# Tuning a nanobody against a polyketide cyclase

The target is a polyketide cyclase from Pseudomonadota.

Target sequence: MLKTVNVSKTMPIPAETVWSAIAGIGGLERWFPVIAACRVQGDGVGALRVLTLAAGGEMTDRIELIDHDRRRFRYNRIESPFPVNRYLGTVDVAETVDGRTVVEWVVDIEAEAESRELLEFVRQAITDGVAGLERDLLDLAASISASEAL

Starting nanobody, numbered sequentially along the chain: EVQLVESGGGLVQPGGSLRLSCAASGVTSSFDIMGWFRQAPGKGREFVATHLRLGSFSRTNYADSVKGRFTISRDNAGNSVYLQMNSLRAEDTAVYYCLFSYYQPDSSRLVYLYWGQGTQVTVSS

Folding the sequences together gives this model.
């Protein structure tokens, strides 16, 4: 049975900055505690994103959509050590009225074996990953400001 | 607190066999990963094998370099994992580390990850 996990976070980072990080495909090892390494083969739609897990094993994502006008990114997880039959992630980046950014990360997942624990794991992994994305971009901004003040 | 106890390392000739054991205590879990990483001198820690448990579902995963030679297995009653290493080669020489990782459903923390102290495996003639 298909289930949906939805994580949303507002962050004080310009939307184009957040979108550039997402649309760049890689870099997930800086955001997701469960990911130890990330390699990208190819570019754009059709690229393969190979993720090495901290606990061992690999996942492979095929990039399905990069829509710069809508700021929507979509990936299909085609290989996983977890018991999933389908795993489609969609990330939307939207500007708020006050100049902040909302990241909405949605995963449509069909598990081989129905498990609440697997869904909770996925939700928390994405929650941590979005928090890591924010931290990564805030750290970059702080580093740039320090360099310019020299 | 979670404790990991490793054993079974030693010196063996090429083509020989060893069986590593790791027992986890201090935690109960229905969604976890146990397994083995190894570290050769001067190299980073590398993945060897894992056993994923999710309720009654389980899945093993192996590094390409050990497929067909190593077998991971698990004793659910004792929260123990075993690595049967056959057809050992010189390049298998390393310190082998047990890994235990689990998800706690009632916590905001996603993953608890624990490493054993390591056990030396030496393959030499």
């Amino acid at each position: 049975m298909l289930k949906t996990v939805n994580v949303s976070k507002t962050m004080p980072i310009p939307a184009e900055t957040v979108w550039s990080a997402i649309a760049g495909i890689g870099g997930l090892e800086r955001w997701f505690p469960v990911i130890a390494a990330c390699r990208v083969q190819g570019d754009g739609v059709g690229a393969l994103r190979v993720l090495t897990l901290a606990a061992g094993g690999e996942m492979t994502d095929r990039i399905e959509l990069i829509d710069h006008d809508r700021r929507r990114f979509r990936y299909n997880r085609i290989e996983s050590p977890f018991p999933v039959n389908r795993y489609l992630g969609t990330v939307d980046v939207a500007e708020t009225v006050d100049g902040r950014t909302v990241v909405e990360w949605v995963v449509d997942i069909e598990a081989e074996a129905e498990s609440r624990e697997l869904l909770e794991f996925v939700r928390q992994a994405i929650t941590d990953g979005v928090a890591g994305l924010e931290r990564d971009l805030l750290d970059l901004a702080a580093s740039i400001s320090a360099s310019e003040a020299l | 607190e979670v404790q990991l106890v490793e054993s079974g390392g030693g010196l063996v000739q090429p083509g020989g066999s060893l069986r590593l054991s790791c027992a986890a205590s201090g935690v109960t879990s229905s969604f976890d990963i146990m397994g083995w990483f190894r570290q050769a001198p001067g190299k980073g820690r590398e993945f060897v094998a894992t056993h994923l448990r999710l309720g009654s579902f389980s899945r093993t995963n192996y590094a390409d370099s050990v497929k067909g030679r190593f077998t991971i297995s698990r004793d659910n009653a004792g929260n123990s994992v075993y690595l049967q290493m056959n057809s050992l080669r010189a390049e298998d020489t390393a310190v082998y580390y047990c890994l235990f990782s689990y998800y706690q459903p009632d916590s905001s923390r996603l993953v608890y990850l624990y490493w054993g102290q390591g056990t030396q495996v030496t393959v030499s003639s």

All structures and binding effects described here come from computation, and none has been measured in a lab.

## 1. What does V111L do in CDR3?

Result: V111L is predicted to strengthen binding. The binder's valine only grazes target V34 and F121, whereas leucine, one carbon longer, rests against V34. The extra reach probably makes a better hydrophobic contact, and this mutant becomes the best design so far.

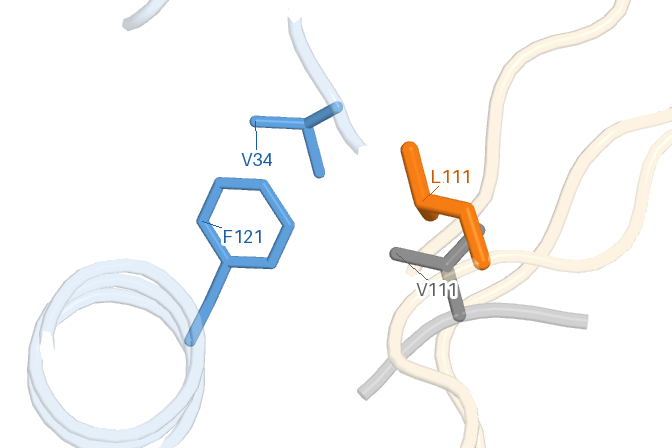
V111L beside target V34 and F121, with the old side chain in gray, the new one in orange and target residues in blue. In every panel, a dashed line is a polar contact in that particular model; the text counts only contacts that most of the models share.

## 2. How does F31W+L54I fare?

Result: The mutant is predicted to bind worse and is set aside. Binder F31, in CDR1, lies against target F82, E117, L118 and F121, while L54, in CDR2, meets target P83, S115, E117 and L118. The mutant has no reliable modelled pose. Tryptophan may be too bulky, but neither change is tested alone.

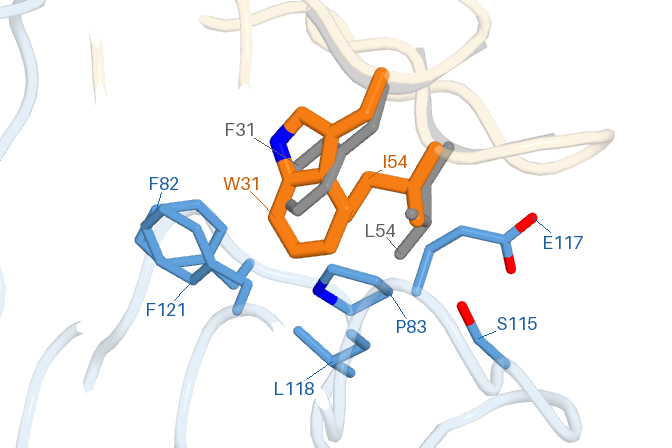
F31W+L54I with target F82, P83, S115, E117, L118 and F121.

## 3. What happens with R59N in CDR2?

Result: Predicted affinity is about the same, so R59 stays. The arginine touches target P81, hydrogen bonds to the F82 backbone and forms a salt bridge with E112. Asparagine bonds to the target's P81 backbone instead, and binder L113 loses contact with target A54. Apparently the salt bridge is dispensable when a small polar side chain still engages this loop.

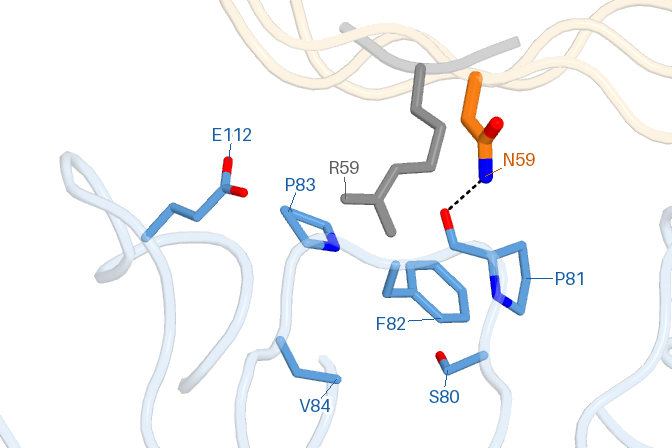
R59N with target S80, P81, F82, P83, V84 and E112.

## 4. How does L110P affect binding?

Result: The modelled interaction is essentially unchanged in strength, and the change is not kept. In CDR3, leucine contacts target V34, F121, Q124 and A125, while proline merely brushes target D128. Giving up those contacts costs little, which suggests that leucine's bulk adds little here.

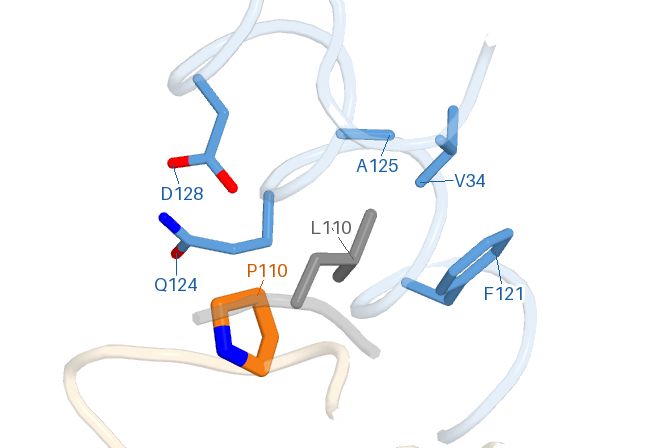
L110P with target V34, F121, Q124, A125 and D128.

## 5. What comes of L52N+F57V in CDR2?

Result: Predicted affinity is much higher, and both changes are carried forward. Where leucine touched target F82, N52 touches both P81 and F82. V57 keeps phenylalanine's contacts with target P83 and E112 and adds A113.

Elsewhere, binder I33 and R59 now lean on target F82, and framework N61 hydrogen bonds to the target's P81 backbone. Less bulk in CDR2 may let this loop settle closer to the binder, though the credit belongs to the pair.

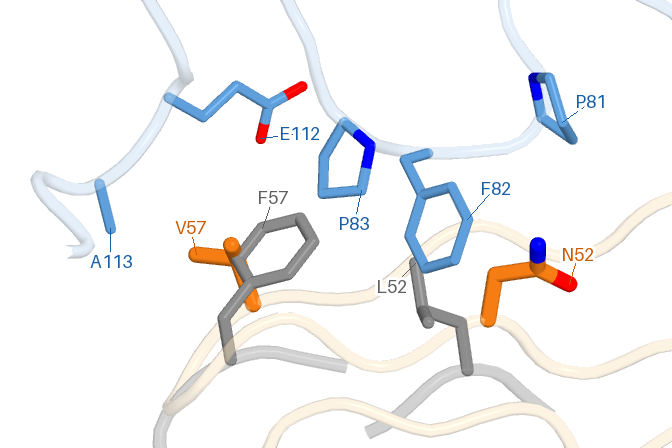
L52N+F57V with target P81, F82, P83, E112 and A113.

## 6. What does Y103Q do in CDR3?

Result: Y103Q is predicted to weaken binding sharply, so tyrosine stays. Its ring lies against E120 and F121 on a target helix. With glutamine, the binder cannot be placed with confidence, leaving the new contacts unknown. A flexible amide is plausibly a poor substitute for a broad aromatic surface.

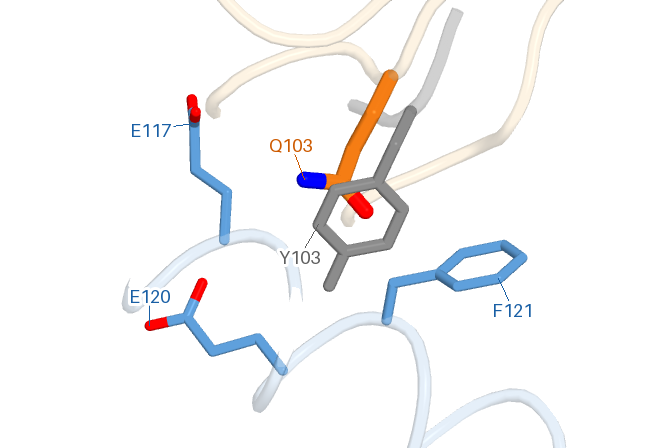
Y103Q laid onto the earlier design's pose, with target E117, E120 and F121.

## 7. How does N52F compare?

Result: This change is expected to hurt, and N52 is retained. Phenylalanine preserves the contacts with target P81 and F82 and also reaches target L53, but binder I33 loses its contact with F82. The larger ring may gain its own contact at the expense of the surrounding fit.

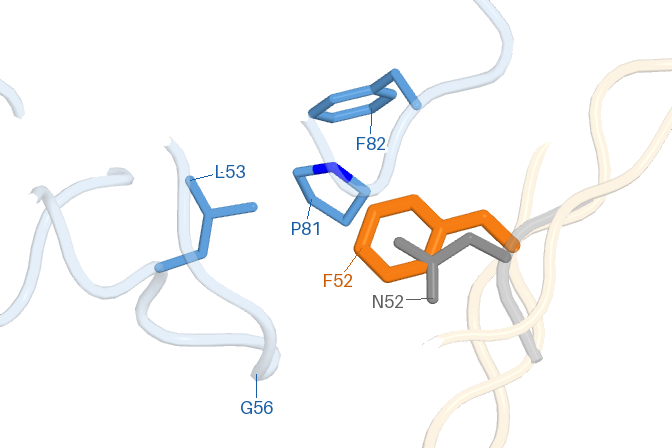
N52F with target L53, G56, P81 and F82.

## 8. What is the effect of L54G?

Result: The modelled interaction gets weaker, and the mutant is dropped. Leucine covers target P83, S115 and L118, but glycine, with no side chain, hardly reaches P83. Binder R59 gains a hydrogen bond to the target's V84 backbone, which apparently cannot make up for the lost packing or a more flexible CDR2.

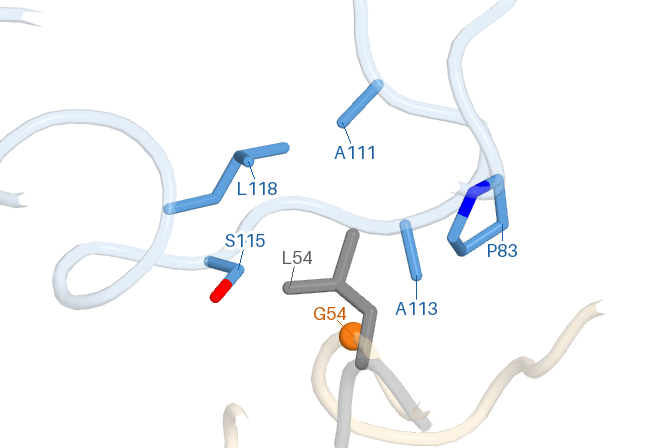
L54G with target P83, A111, A113, S115 and L118.

## 9. Where does V57L+L113F lead?

Result: Predicted affinity is lower, so neither change is kept. L57 still meets target P83 and E112 but loses A113. In CDR3, F113 touches the same target residues as leucine did, A54 and A55. The salt bridge from binder R59 to target E112 also disappears. Both side chains grow without finding new partners, though the cost cannot be assigned to either.

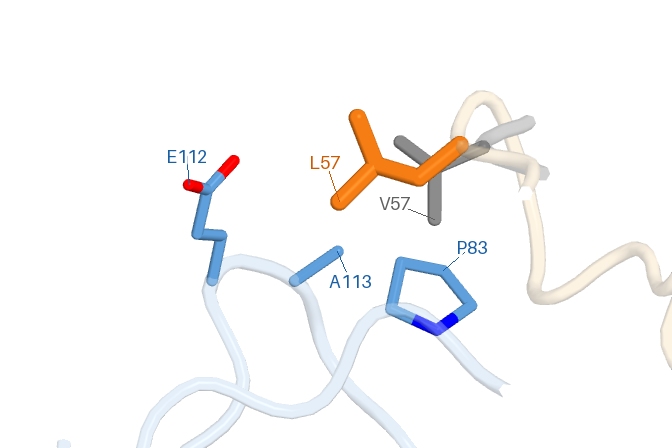
V57L with target P83, E112 and A113.

## 10. What happens with L110A?

Result: The mutant is predicted to bind better and becomes the best design so far. By this stage, binder L110 only skims target D128, whereas alanine sits against F121, Q124 and A125 on the target helix. A methyl group may simply fit more closely. Proline, also compact, gave no predicted gain in an earlier design, perhaps because it constrains the backbone.

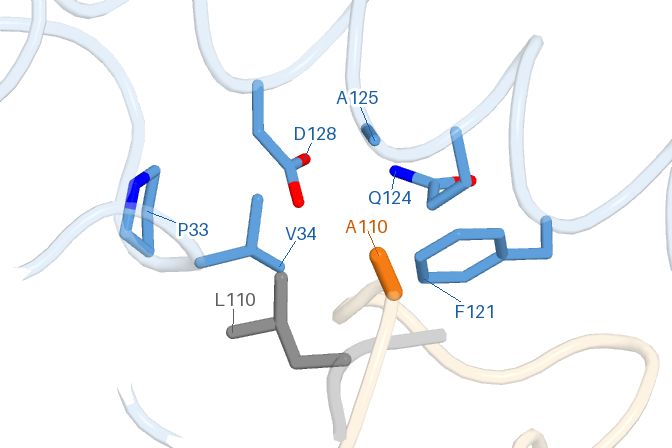
L110A with target P33, V34, F121, Q124, A125 and D128.

## 11. How does L54V fare?

Result: L54V is expected to help, and it is carried forward. Valine keeps leucine's contacts with target P83 and L118 and trades S115 for the hydrophobic F82. Binder S30 gains hydrogen bonds to target S115 and E117, and binder Y103 picks up target Q124. Given the outcome with glycine, this position seems to need a side chain, preferably a compact one.

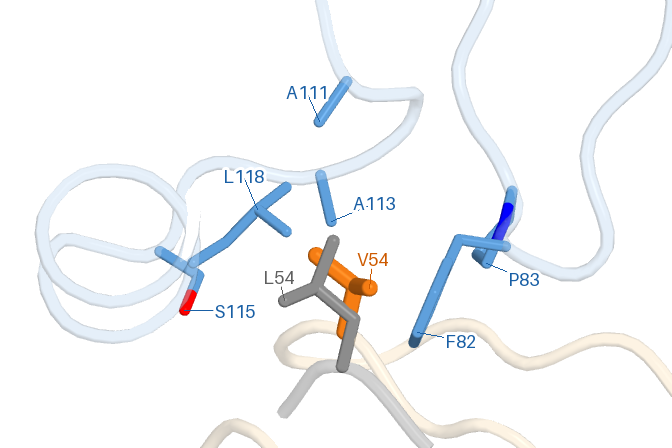
L54V with target F82, P83, A111, A113, S115 and L118.

## 12. What does R59W do?

Result: The modelled interaction gets far weaker, and R59 remains. Arginine now hydrogen bonds to the target backbone at S80 and F82 while lying along P81, F82 and P83. Tryptophan bonds to the P81 backbone and touches F82 and P83, but the binder shifts.

In the new pose, binder V54 reaches target E117, and Y103 gains target V34 and a bond to the Q124 backbone. However, binder S30 loses its bonds to target S115 and E117, and F31 leaves target F82. Making room for the rigid ring appears to disrupt CDR1's contacts.

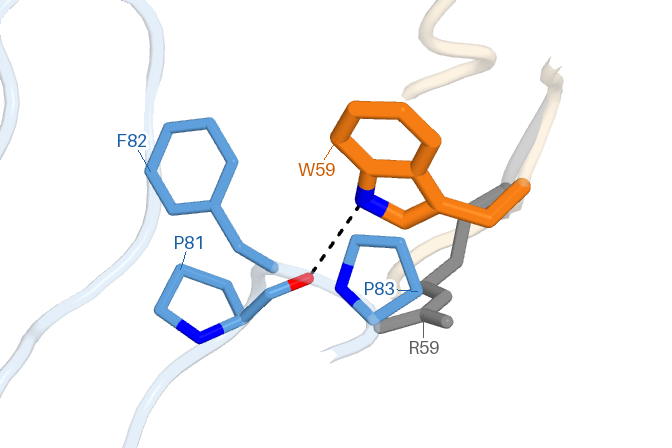
R59W with target P81, F82 and P83, the old binder laid onto the new pose.

## 13. How does Y103L affect binding?

Result: Predicted affinity is much lower, and the change is discarded. Tyrosine spans target E120, F121 and Q124, while leucine meets only the acidic E117 and E120. A new hydrogen bond from binder N52 to the target's P81 backbone does not compensate. Together with Y103Q, this suggests that neither polarity nor hydrophobicity alone replaces a ring against F121.

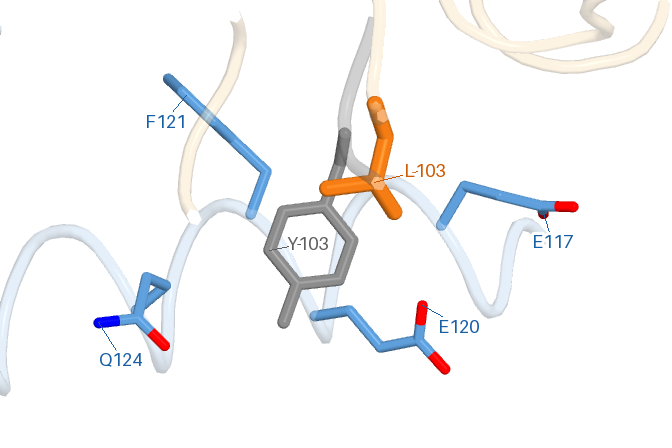
Y103L with target E117, E120, F121 and Q124.

## 14. What comes of R59I?

Result: The mutant is predicted to bind far worse, so arginine stays. No dependable pose emerges, but isoleucine's side chain cannot reproduce arginine's hydrogen bonds to the target backbone at S80 and F82. With asparagine tolerated earlier and tryptophan costly, the position seems to need a hydrogen bond donor without a bulky ring.

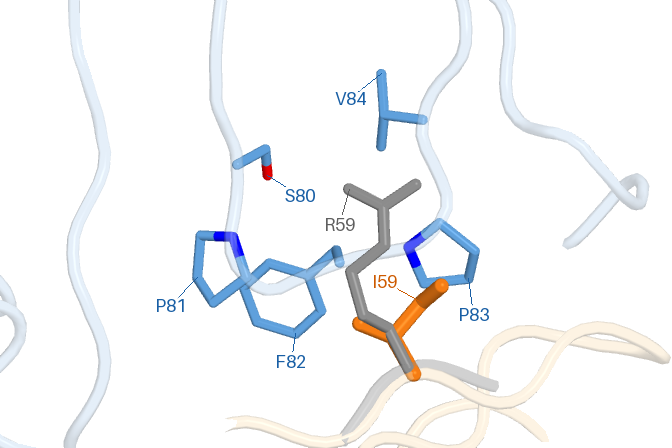
R59I laid onto the earlier design's pose, with target S80, P81, F82, P83 and V84.

## 15. What is the effect of N52M+L111G?

Result: The pair is predicted to weaken binding and is not kept. Methionine touches target P81 and F82 as asparagine did, while G111 gives up leucine's packing against target V34 and only grazes V34 and F121. Binder I33 and V54 lose target F82, and framework F47 loses target G57. Crowding at 52 and lost reach at 111 would both fit earlier mutants, but their effects cannot be separated.

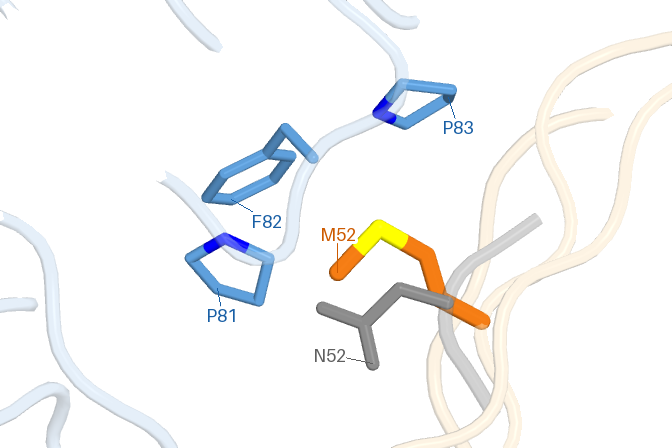
N52M with target P81, F82 and P83.

## The best design overall

The best design carries L52N+L54V+F57V+L110A+V111L. It is predicted to bind far better than the starting nanobody, and its interface is modelled with confidence.

Final sequence: EVQLVESGGGLVQPGGSLRLSCAASGVTSSFDIMGWFRQAPGKGREFVATHNRVGSVSRTNYADSVKGRFTISRDNAGNSVYLQMNSLRAEDTAVYYCLFSYYQPDSSRALYLYWGQGTQVTVSS

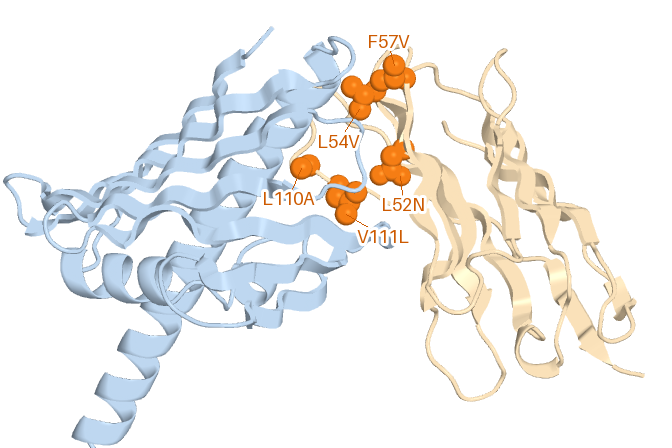
The whole final complex, with the target in pale blue, the binder in pale orange and side chains that differ from the start as orange spheres.

## What this target wants from a binder

At the target loop from S80 to P83, the predictions favor compact CDR2 side chains: valine at 54, and asparagine at 52 paired with valine at 57. Binder position 59 is best served by a slim hydrogen bond donor, such as arginine, that engages the loop's backbone.

At the target helix around F121, they favor an aromatic tyrosine at binder position 103 and a small alanine at 110, with leucine at 111 reaching target V34. Binder F31 bridges the loop and helix, while I33, F37, F47, L99 and L113 cover target A54 to G57, though none of these is changed alone.

The predictions argue against losing the ring at binder position 103, placing tryptophan or isoleucine at 59, putting a large ring at 52 or stripping 54 to glycine. Overall, they favor side chains that fill their own space while leaving their neighbors' contacts intact.